How does a protein loop grip a surface where an exposed strand runs between polar loops and partly hydrophobic helices? Backbone groups need hydrogen-bond partners, nonpolar patches need cover, and polar side chains need compensation for the water they lose. Here that surface belongs to a bacterial response regulatory domain-containing protein, and the binder is a nanobody. All structures and binding changes below are a computational model's predictions, not observations.

Target: MDTCSMPNPILVNDDEPAILKLMARILSKNGHAVDTASNGEEGIKKIEANDYSLILTDIKMPGISGHQVFEHLRNKAKKATPVIGMSGTPWLLDQNNFDAVLQKPSSLKEMLHLIRQFTEK

Starting nanobody: QVQLQESGGGLVQAGGSLRLSCAASGIILSSNDAAWYRQTPGKQRERIAIIESDGGTKYVDSVKGRFTISRDDAKNTMYLQMNSLIPEDTAVYYCNLLERGPNYLLRFWGRGTQVTVSS

The predicted pose of the binder on its target:
């Protein structure tokens, strides 16, 4: 019996290296295993190859957007993994199918609040 | 924490009516946007009706005129009145709530209730 199974990591997908580094540090300090992707194509490849407990993705990325990563996750990879979209722009209800959206910048408290909603068993 | 519980589903003859309820705890329905979704096997969940915090309602064309979303703020409960049901309405119906924070949006889901419309 596997009584010590580790939670799957959180994937952080953002095209800004400073954001990836900061997010990985914050999430690791708060007890999460973290994987990163620097663009939407890398994010999709990792989603296909691995199972994640939660995905945080920038919505606006050059090339493959966070919306496209989400659509791939649901429609191609057939995974129900929760997705938090990160956006610096105003959001509209009808344009967002993510499980949550977090405005950039936001407080650490708000980010951790959202993450807890999806990582509690 | 936040819980959404759907009820009122079941088997009904074509042409019949059902009223679905979604009781919420841990969150105030009237302070948030609330919606009904439905899902048939092999398809994505479809949002079919929404009631916004200001009371505004919207429907997809396939249910407009037949379904009415409403809420009772005193009971913290949302409803979907479903009239003139057709077999194509057969699905699992989900309650959905959208929490708006200063810098975030967060979706909550119920467990779903089955509606089956026989011909």
């Amino acid at each position: 019996m596997d009584t010590c199974s580790m939670p799957n990591p959180i994937l952080v997908n953002d095209d800004e290296p400073a954001i990836l580094k900061l997010m990985a540090r914050i999430l690791s300090k708060n007890g999460h295993a973290v994987d990163t992707a620097s663009n939407g194509e890398e994010g999709i490849k990792k989603i296909e190859a691995n199972d994640y407990s939660l995905i945080l993705t920038d919505i606006k990325m050059p090339g493959i957007s966070g919306h496209q990563v989400f659509e791939h996750l649901r429609n191609k990879a057939k995974k129900a993994t929760p997705v938090i979209g990160m956006s610096g722009t105003p959001w509209l209800l009808d344009q967002n199918n993510f499980d949550a959206v977090l405005q950039k910048p936001s407080s650490l408290k708000e980010m951790l609040h959202l993450i807890r909603q999806f990582t509690e068993k | 924490q936040v819980q959404l519980q759907e009820s009122g589903g079941g088997l009904v003859q074509a042409g019949g009516s059902l009223r679905l309820s979604c009781a919420a705890s841990g969150i105030i329905l009237s302070s948030n946007d609330a919606a009904w979704y439905r899902q048939t096997p092999g398809k994505q969940r479809e949002r079919i009706a929404i009631i916004e915090s200001d009371g505004g309602t919207k429907y997809v064309d396939s249910v407009k005129g037949r379904f009415t979303i409403s809420r009772d703020d005193a009971k913290n409960t949302m409803y979907l009145q479903m009239n003139s049901l057709i077999p194509e309405d057969t699905a699992v119906y989900y309650c959905n709530l959208l929490e708006r924070g200063p810098n975030y949006l967060l979706r909550f889901w119920g467990r779903g209730t089955q509606v089956t419309v026989s011909s």

Numbering is sequential along each chain, not by antibody convention. At the start, the binder's CDR3 loop pairs its backbone with target Asp99, Val101 and Gln103. Each change is made to the running best, initially this design.

## Round 1: position 105

The predicted verdict on tryptophan in place of the binder's Leu105, in CDR3, is essentially unchanged binding. Leucine touches target Trp91, whereas the larger ring lies against Leu93, Asp94, Phe98, Ala100 and Val101. The backbone bond to Val101 persists. Broader contact brings no evident gain, so leucine stays.

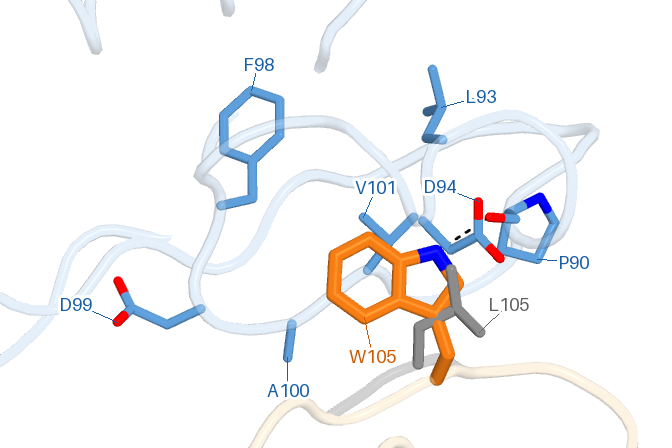
Tryptophan (orange) in place of Leu105 (gray), with target residues in blue, including Leu93, Phe98 and Val101. Here and below, any dashes link polar atoms that lie close in one sampled model; only those that persist from model to model count as bonds in the text.

## Round 2: position 107

Versus the running best, the variant with asparagine in place of CDR3's Arg107 is probably the stronger binder. Arginine hydrogen-bonds to the backbone of target Asn96 and Phe98. Asparagine keeps the Phe98 bond and the contacts with Asp99, but engages the side chain of Asn96. Binder framework residue Arg45 also gains bonds to target Asn97, although contacts with target Glu110 thin out. The short amide may let this polar loop settle closer. Asn107 is carried forward.

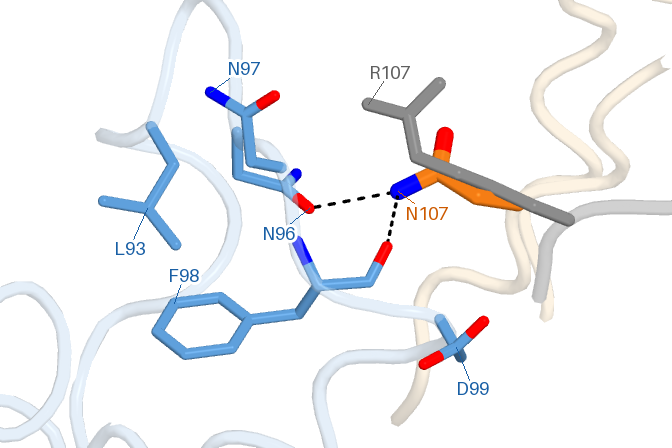
Asparagine in place of Arg107, beside target Asn96, Phe98 and Asp99.

## Round 3: positions 100 and 105

With isoleucine in place of the binder's Arg100 and lysine in place of Leu105, the complex is predicted to form less readily. Neither residue at CDR3 position 100 touches the target steadily. Leu105 by now rests on target Pro90 and Val101, and lysine gives up this packing while keeping the backbone bond. Lost nonpolar contact is a plausible cause, though the changes are not tested separately. Neither is kept.

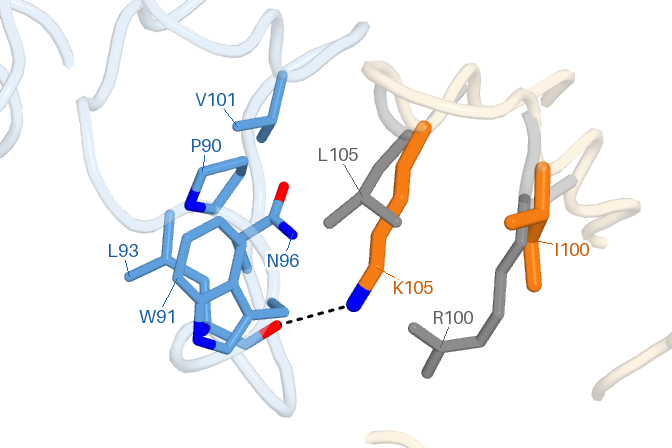
Lysine in place of Leu105 and isoleucine in place of Arg100, with target Pro90, Trp91 and Val101.

## Round 4: position 103

The computed verdict on serine in place of CDR3's Asn103 is improved binding. Serine keeps the backbone bond to target Gln103 but drops asparagine's packing and its hydrogen bond to target Glu110. The binder's Pro102 now meets Glu110, while its Arg47 loses bonds to target Asp94 and Gln95. These contacts do not readily explain the gain. Ser103 joins the running best.

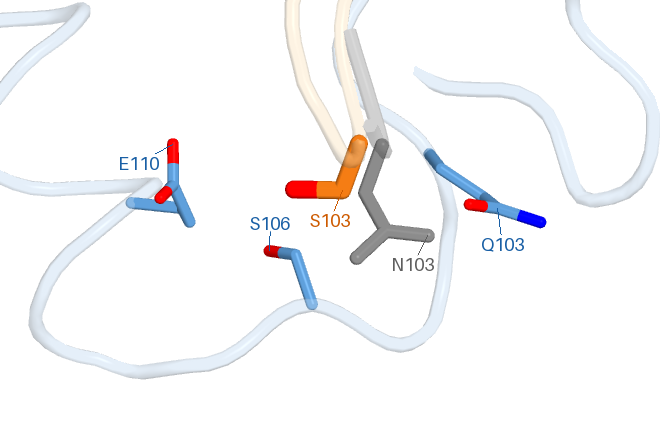
Serine in place of Asn103, near target Gln103, Ser106 and Glu110.

## Round 5: position 106

The variant with arginine in place of CDR3's Leu106 is expected to bind more strongly than the running best. Leucine rests on target Phe118. Arginine preserves that contact and adds a hydrogen bond to Gln117 on the same helix. Its hydrocarbon stem and polar tip seem suited to this mixed surface. Binder Arg47 also recovers its bonds to target Asp94 and Gln95, including a salt bridge. Arg106 is retained.

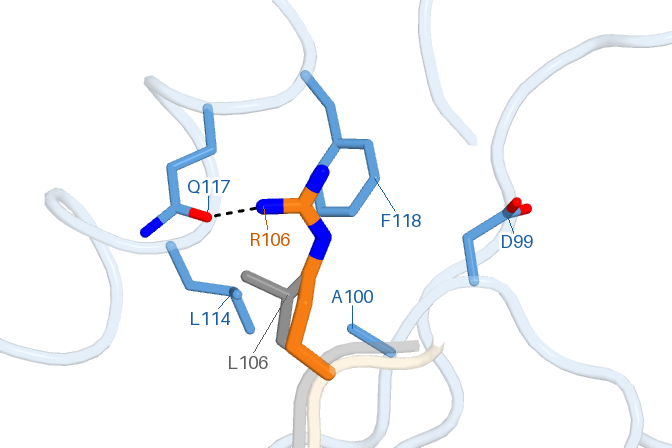
Arginine in place of Leu106, beside target Gln117 and Phe118.

## Round 6: position 57

If the binder receives isoleucine in place of Thr57, the modelled complex forms about as readily. Neither side chain at this CDR2 position makes lasting contact with the target, which probably explains the indifference. Threonine stays.

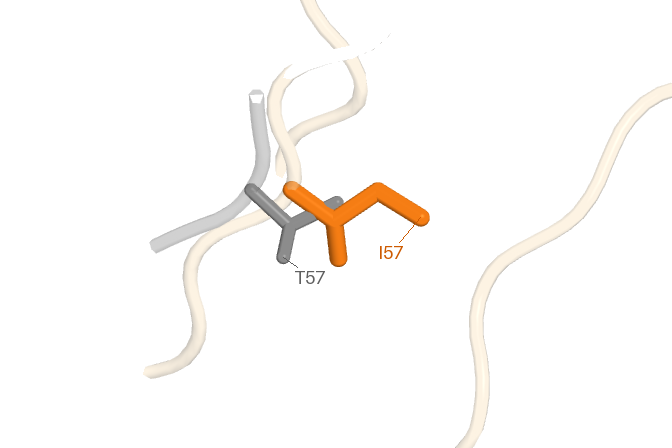
Isoleucine in place of Thr57, with no target residue close enough to be drawn.

## Round 7: position 107

The predicted verdict on histidine in place of the binder's Asn107 is greatly reduced binding. Histidine still contacts target Asn96 and Asp99, but the bond to the Phe98 backbone disappears, and binder Leu105 stops packing against target Val101. A rigid ring apparently cannot reproduce the amide's fit. Asparagine stays.

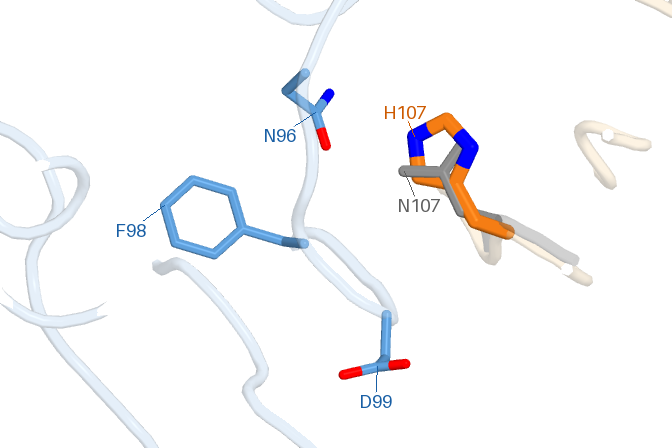
Histidine in place of Asn107, beside target Asn96, Phe98 and Asp99.

## Round 8: positions 99 and 103

Versus the running best, the variant with arginine in place of the binder's Glu99 and glutamine in place of its Ser103 is probably the stronger binder. Glu99, in CDR3, has no steady partner, and arginine only grazes target Gln117. Glutamine adds to serine's backbone pairing by packing against target Ser106 and Glu110 and hydrogen-bonding to Ser107. Binder Tyr104 gains a bond to target Gln117. Either the longer reach or the charge reversal could contribute, and both changes go forward.

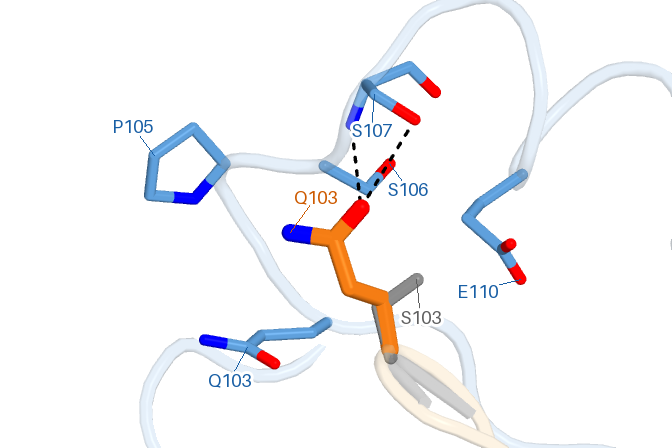
Glutamine in place of Ser103, near target Ser106, Ser107 and Glu110.

## Round 9: position 99

With lysine in place of the binder's Arg99, the complex is expected to form about as readily. The faint contact with target Gln117 vanishes, suggesting that it matters little. Both residues are positive, so any role of charge remains open. Arginine stays.

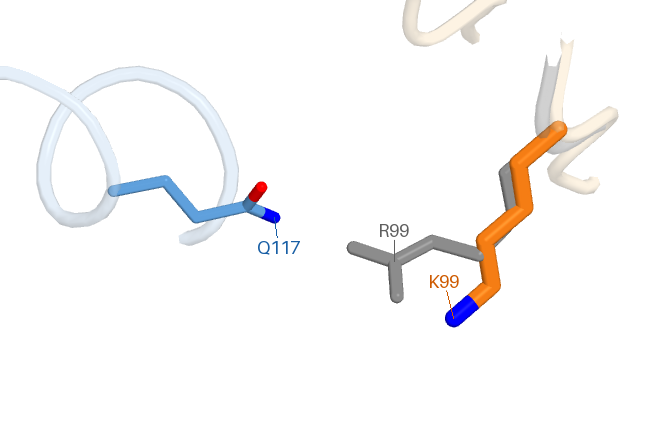
Lysine in place of Arg99, near target Gln117.

## Round 10: position 105

The computed verdict on phenylalanine in place of the binder's Leu105 is reduced binding. The ring keeps the contact with target Pro90 and the backbone bond, but no longer packs on Val101. Tryptophan, tolerated in an earlier design, does reach Val101, so covering that residue may matter more than size. Leucine stays.

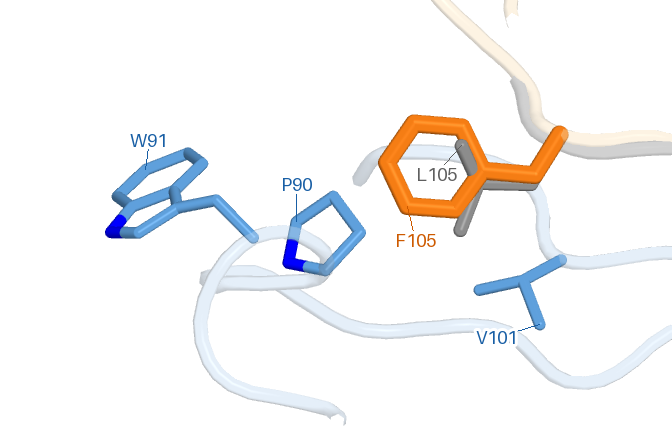
Phenylalanine in place of Leu105, beside target Pro90, Trp91 and Val101.

## Round 11: position 104

The variant with phenylalanine in place of CDR3's Tyr104 is predicted to bind about as well as the running best. Removing the hydroxyl removes hydrogen bonds to target His113 and Gln117, while the ring still lies against Leu102, His113 and Leu114. Packing therefore seems to be the main contribution. Tyrosine stays.

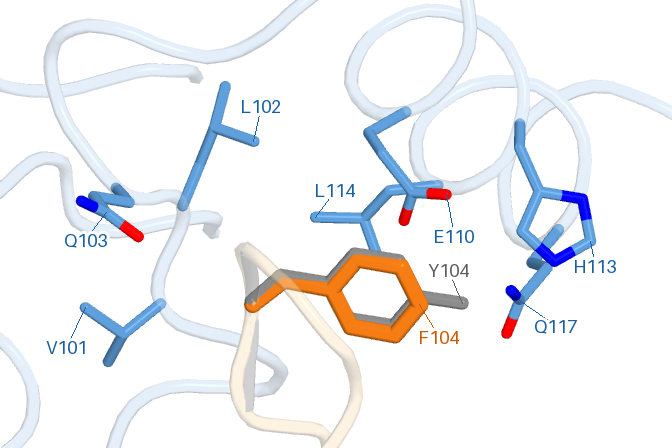
Phenylalanine in place of Tyr104, among target Leu102, His113, Leu114 and Gln117.

## Round 12: position 103

If the binder takes alanine in place of its Gln103, the modelled complex forms about as readily. Contacts with target Ser106 and Ser107 go, while the backbone pairing and Glu110 packing remain, and binder Gln39 gains a bond to target Asn75. Glutamine stays, but its polar contacts look dispensable, which cautions against crediting them for the gain in round 8.

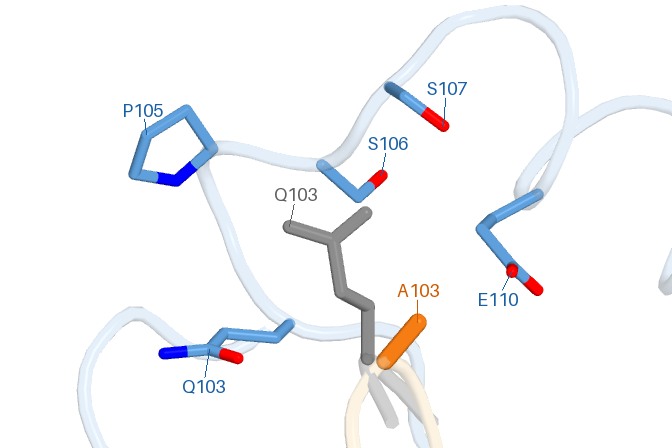
Alanine in place of Gln103, near target Ser106, Ser107 and Glu110.

## Round 13: position 106

The predicted verdict on glycine in place of the binder's Arg106 is greatly reduced binding. The variant cannot be placed reliably on the target, so its contacts are unknown. Glycine has no side chain to meet target Gln117 or Phe118, and it may also loosen the loop. Arginine stays.

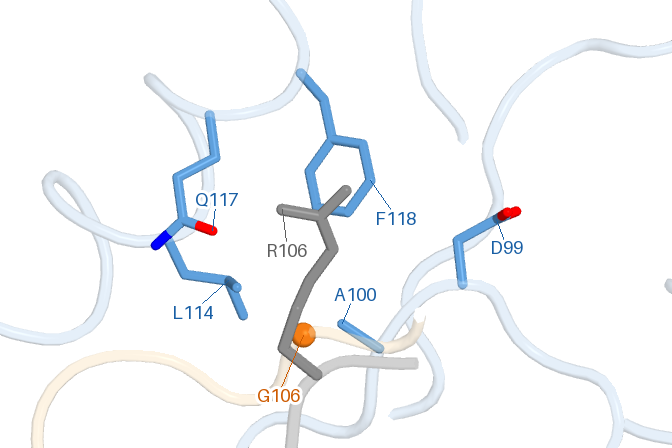
Glycine in place of Arg106, laid onto the earlier design's pose near target Gln117 and Phe118.

## Round 14: positions 105 and 106

Versus the running best, the variant with arginine in place of the binder's Leu105 and lysine in place of Arg106 is probably the weaker binder. Lys106 preserves the contacts with target Gln117 and Phe118 and adds Ala100. Arg105 keeps its backbone bond but abandons the packing on target Pro90 and Val101. Suspicion falls on position 105, as in round 3, though neither change is isolated. Both are dropped.

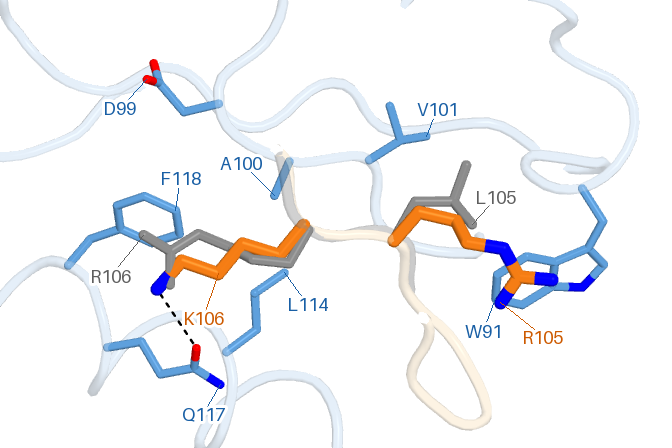
Arginine in place of Leu105 and lysine in place of Arg106, with target Val101, Gln117 and Phe118.

## Round 15: positions 103 and 107

With tyrosine in place of the binder's Gln103 and proline in place of Asn107, the complex is predicted to form far less readily. No trustworthy binding arrangement emerges. Proline lacks a backbone NH and could disrupt the pairing with target Asp99, while tyrosine might crowd the region around target Ser107. The blame cannot be divided, and neither change is kept.

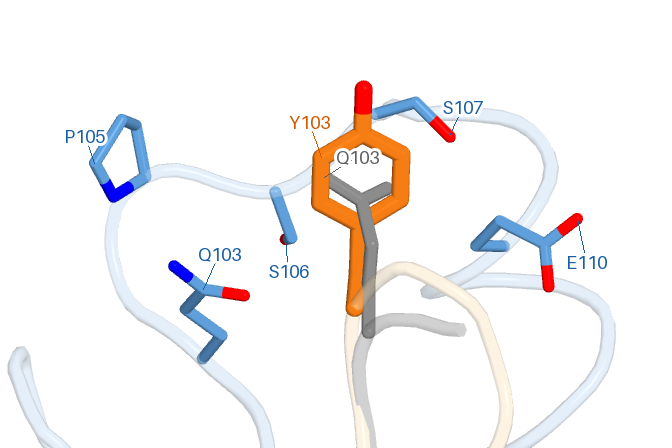
Tyrosine in place of Gln103, near target Gln103, Ser107 and Glu110.

## Round 16: position 107

The computed verdict on glutamine in place of the binder's Asn107 is greatly reduced binding. Glutamine still bonds to target Asn96, Phe98 and Asp99, but loses the packing on Asp99. Binder Gln44 and Arg45 lose bonds to target His67 and Asn97, respectively, although binder Arg106 packs more widely. The extra methylene may shift the framework out of position. Asparagine stays.

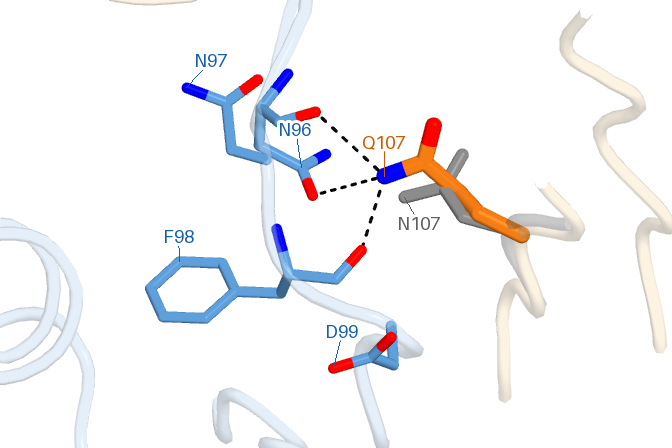
Glutamine in place of Asn107, beside target Asn96, Asn97, Phe98 and Asp99.

## What the target asks of a binder

The best design overall carries Arg99, Gln103, Arg106 and Asn107. It is predicted to bind far better than the starting nanobody, with a confidently modelled interface.

Final nanobody: QVQLQESGGGLVQAGGSLRLSCAASGIILSSNDAAWYRQTPGKQRERIAIIESDGGTKYVDSVKGRFTISRDDAKNTMYLQMNSLIPEDTAVYYCNLLRRGPQYLRNFWGRGTQVTVSS

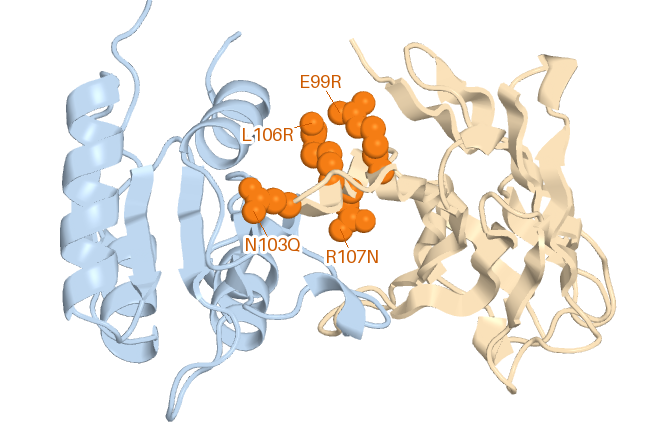
The final complex, with the target pale blue, the binder pale orange and the side chains that differ from the start as orange spheres.

The predictions favor a CDR3 whose backbone at positions 103, 105 and 107 pairs with target Gln103, Val101 and Asp99. Around it, binder framework residues Gln44, Arg45, Arg47 and Trp109 contact target Glu71 and the loop from Asp94 to Phe98.

Among the binder's side chains, the predictions favor asparagine at 107 for that polar loop, and arginine at 106 to span target Gln117 and Phe118. Position 105 suits a nonpolar residue that covers target Val101, as leucine does. Position 104 accepts either tyrosine or phenylalanine against target Leu102, His113 and Leu114. Position 103 tolerates glutamine or alanine, and 99 arginine or lysine.

The choices to avoid are histidine or glutamine at 107, glycine at 106 and phenylalanine at 105. Proline at 107, tyrosine at 103 and positive residues at 105 are also suspect, though they appear only in paired changes.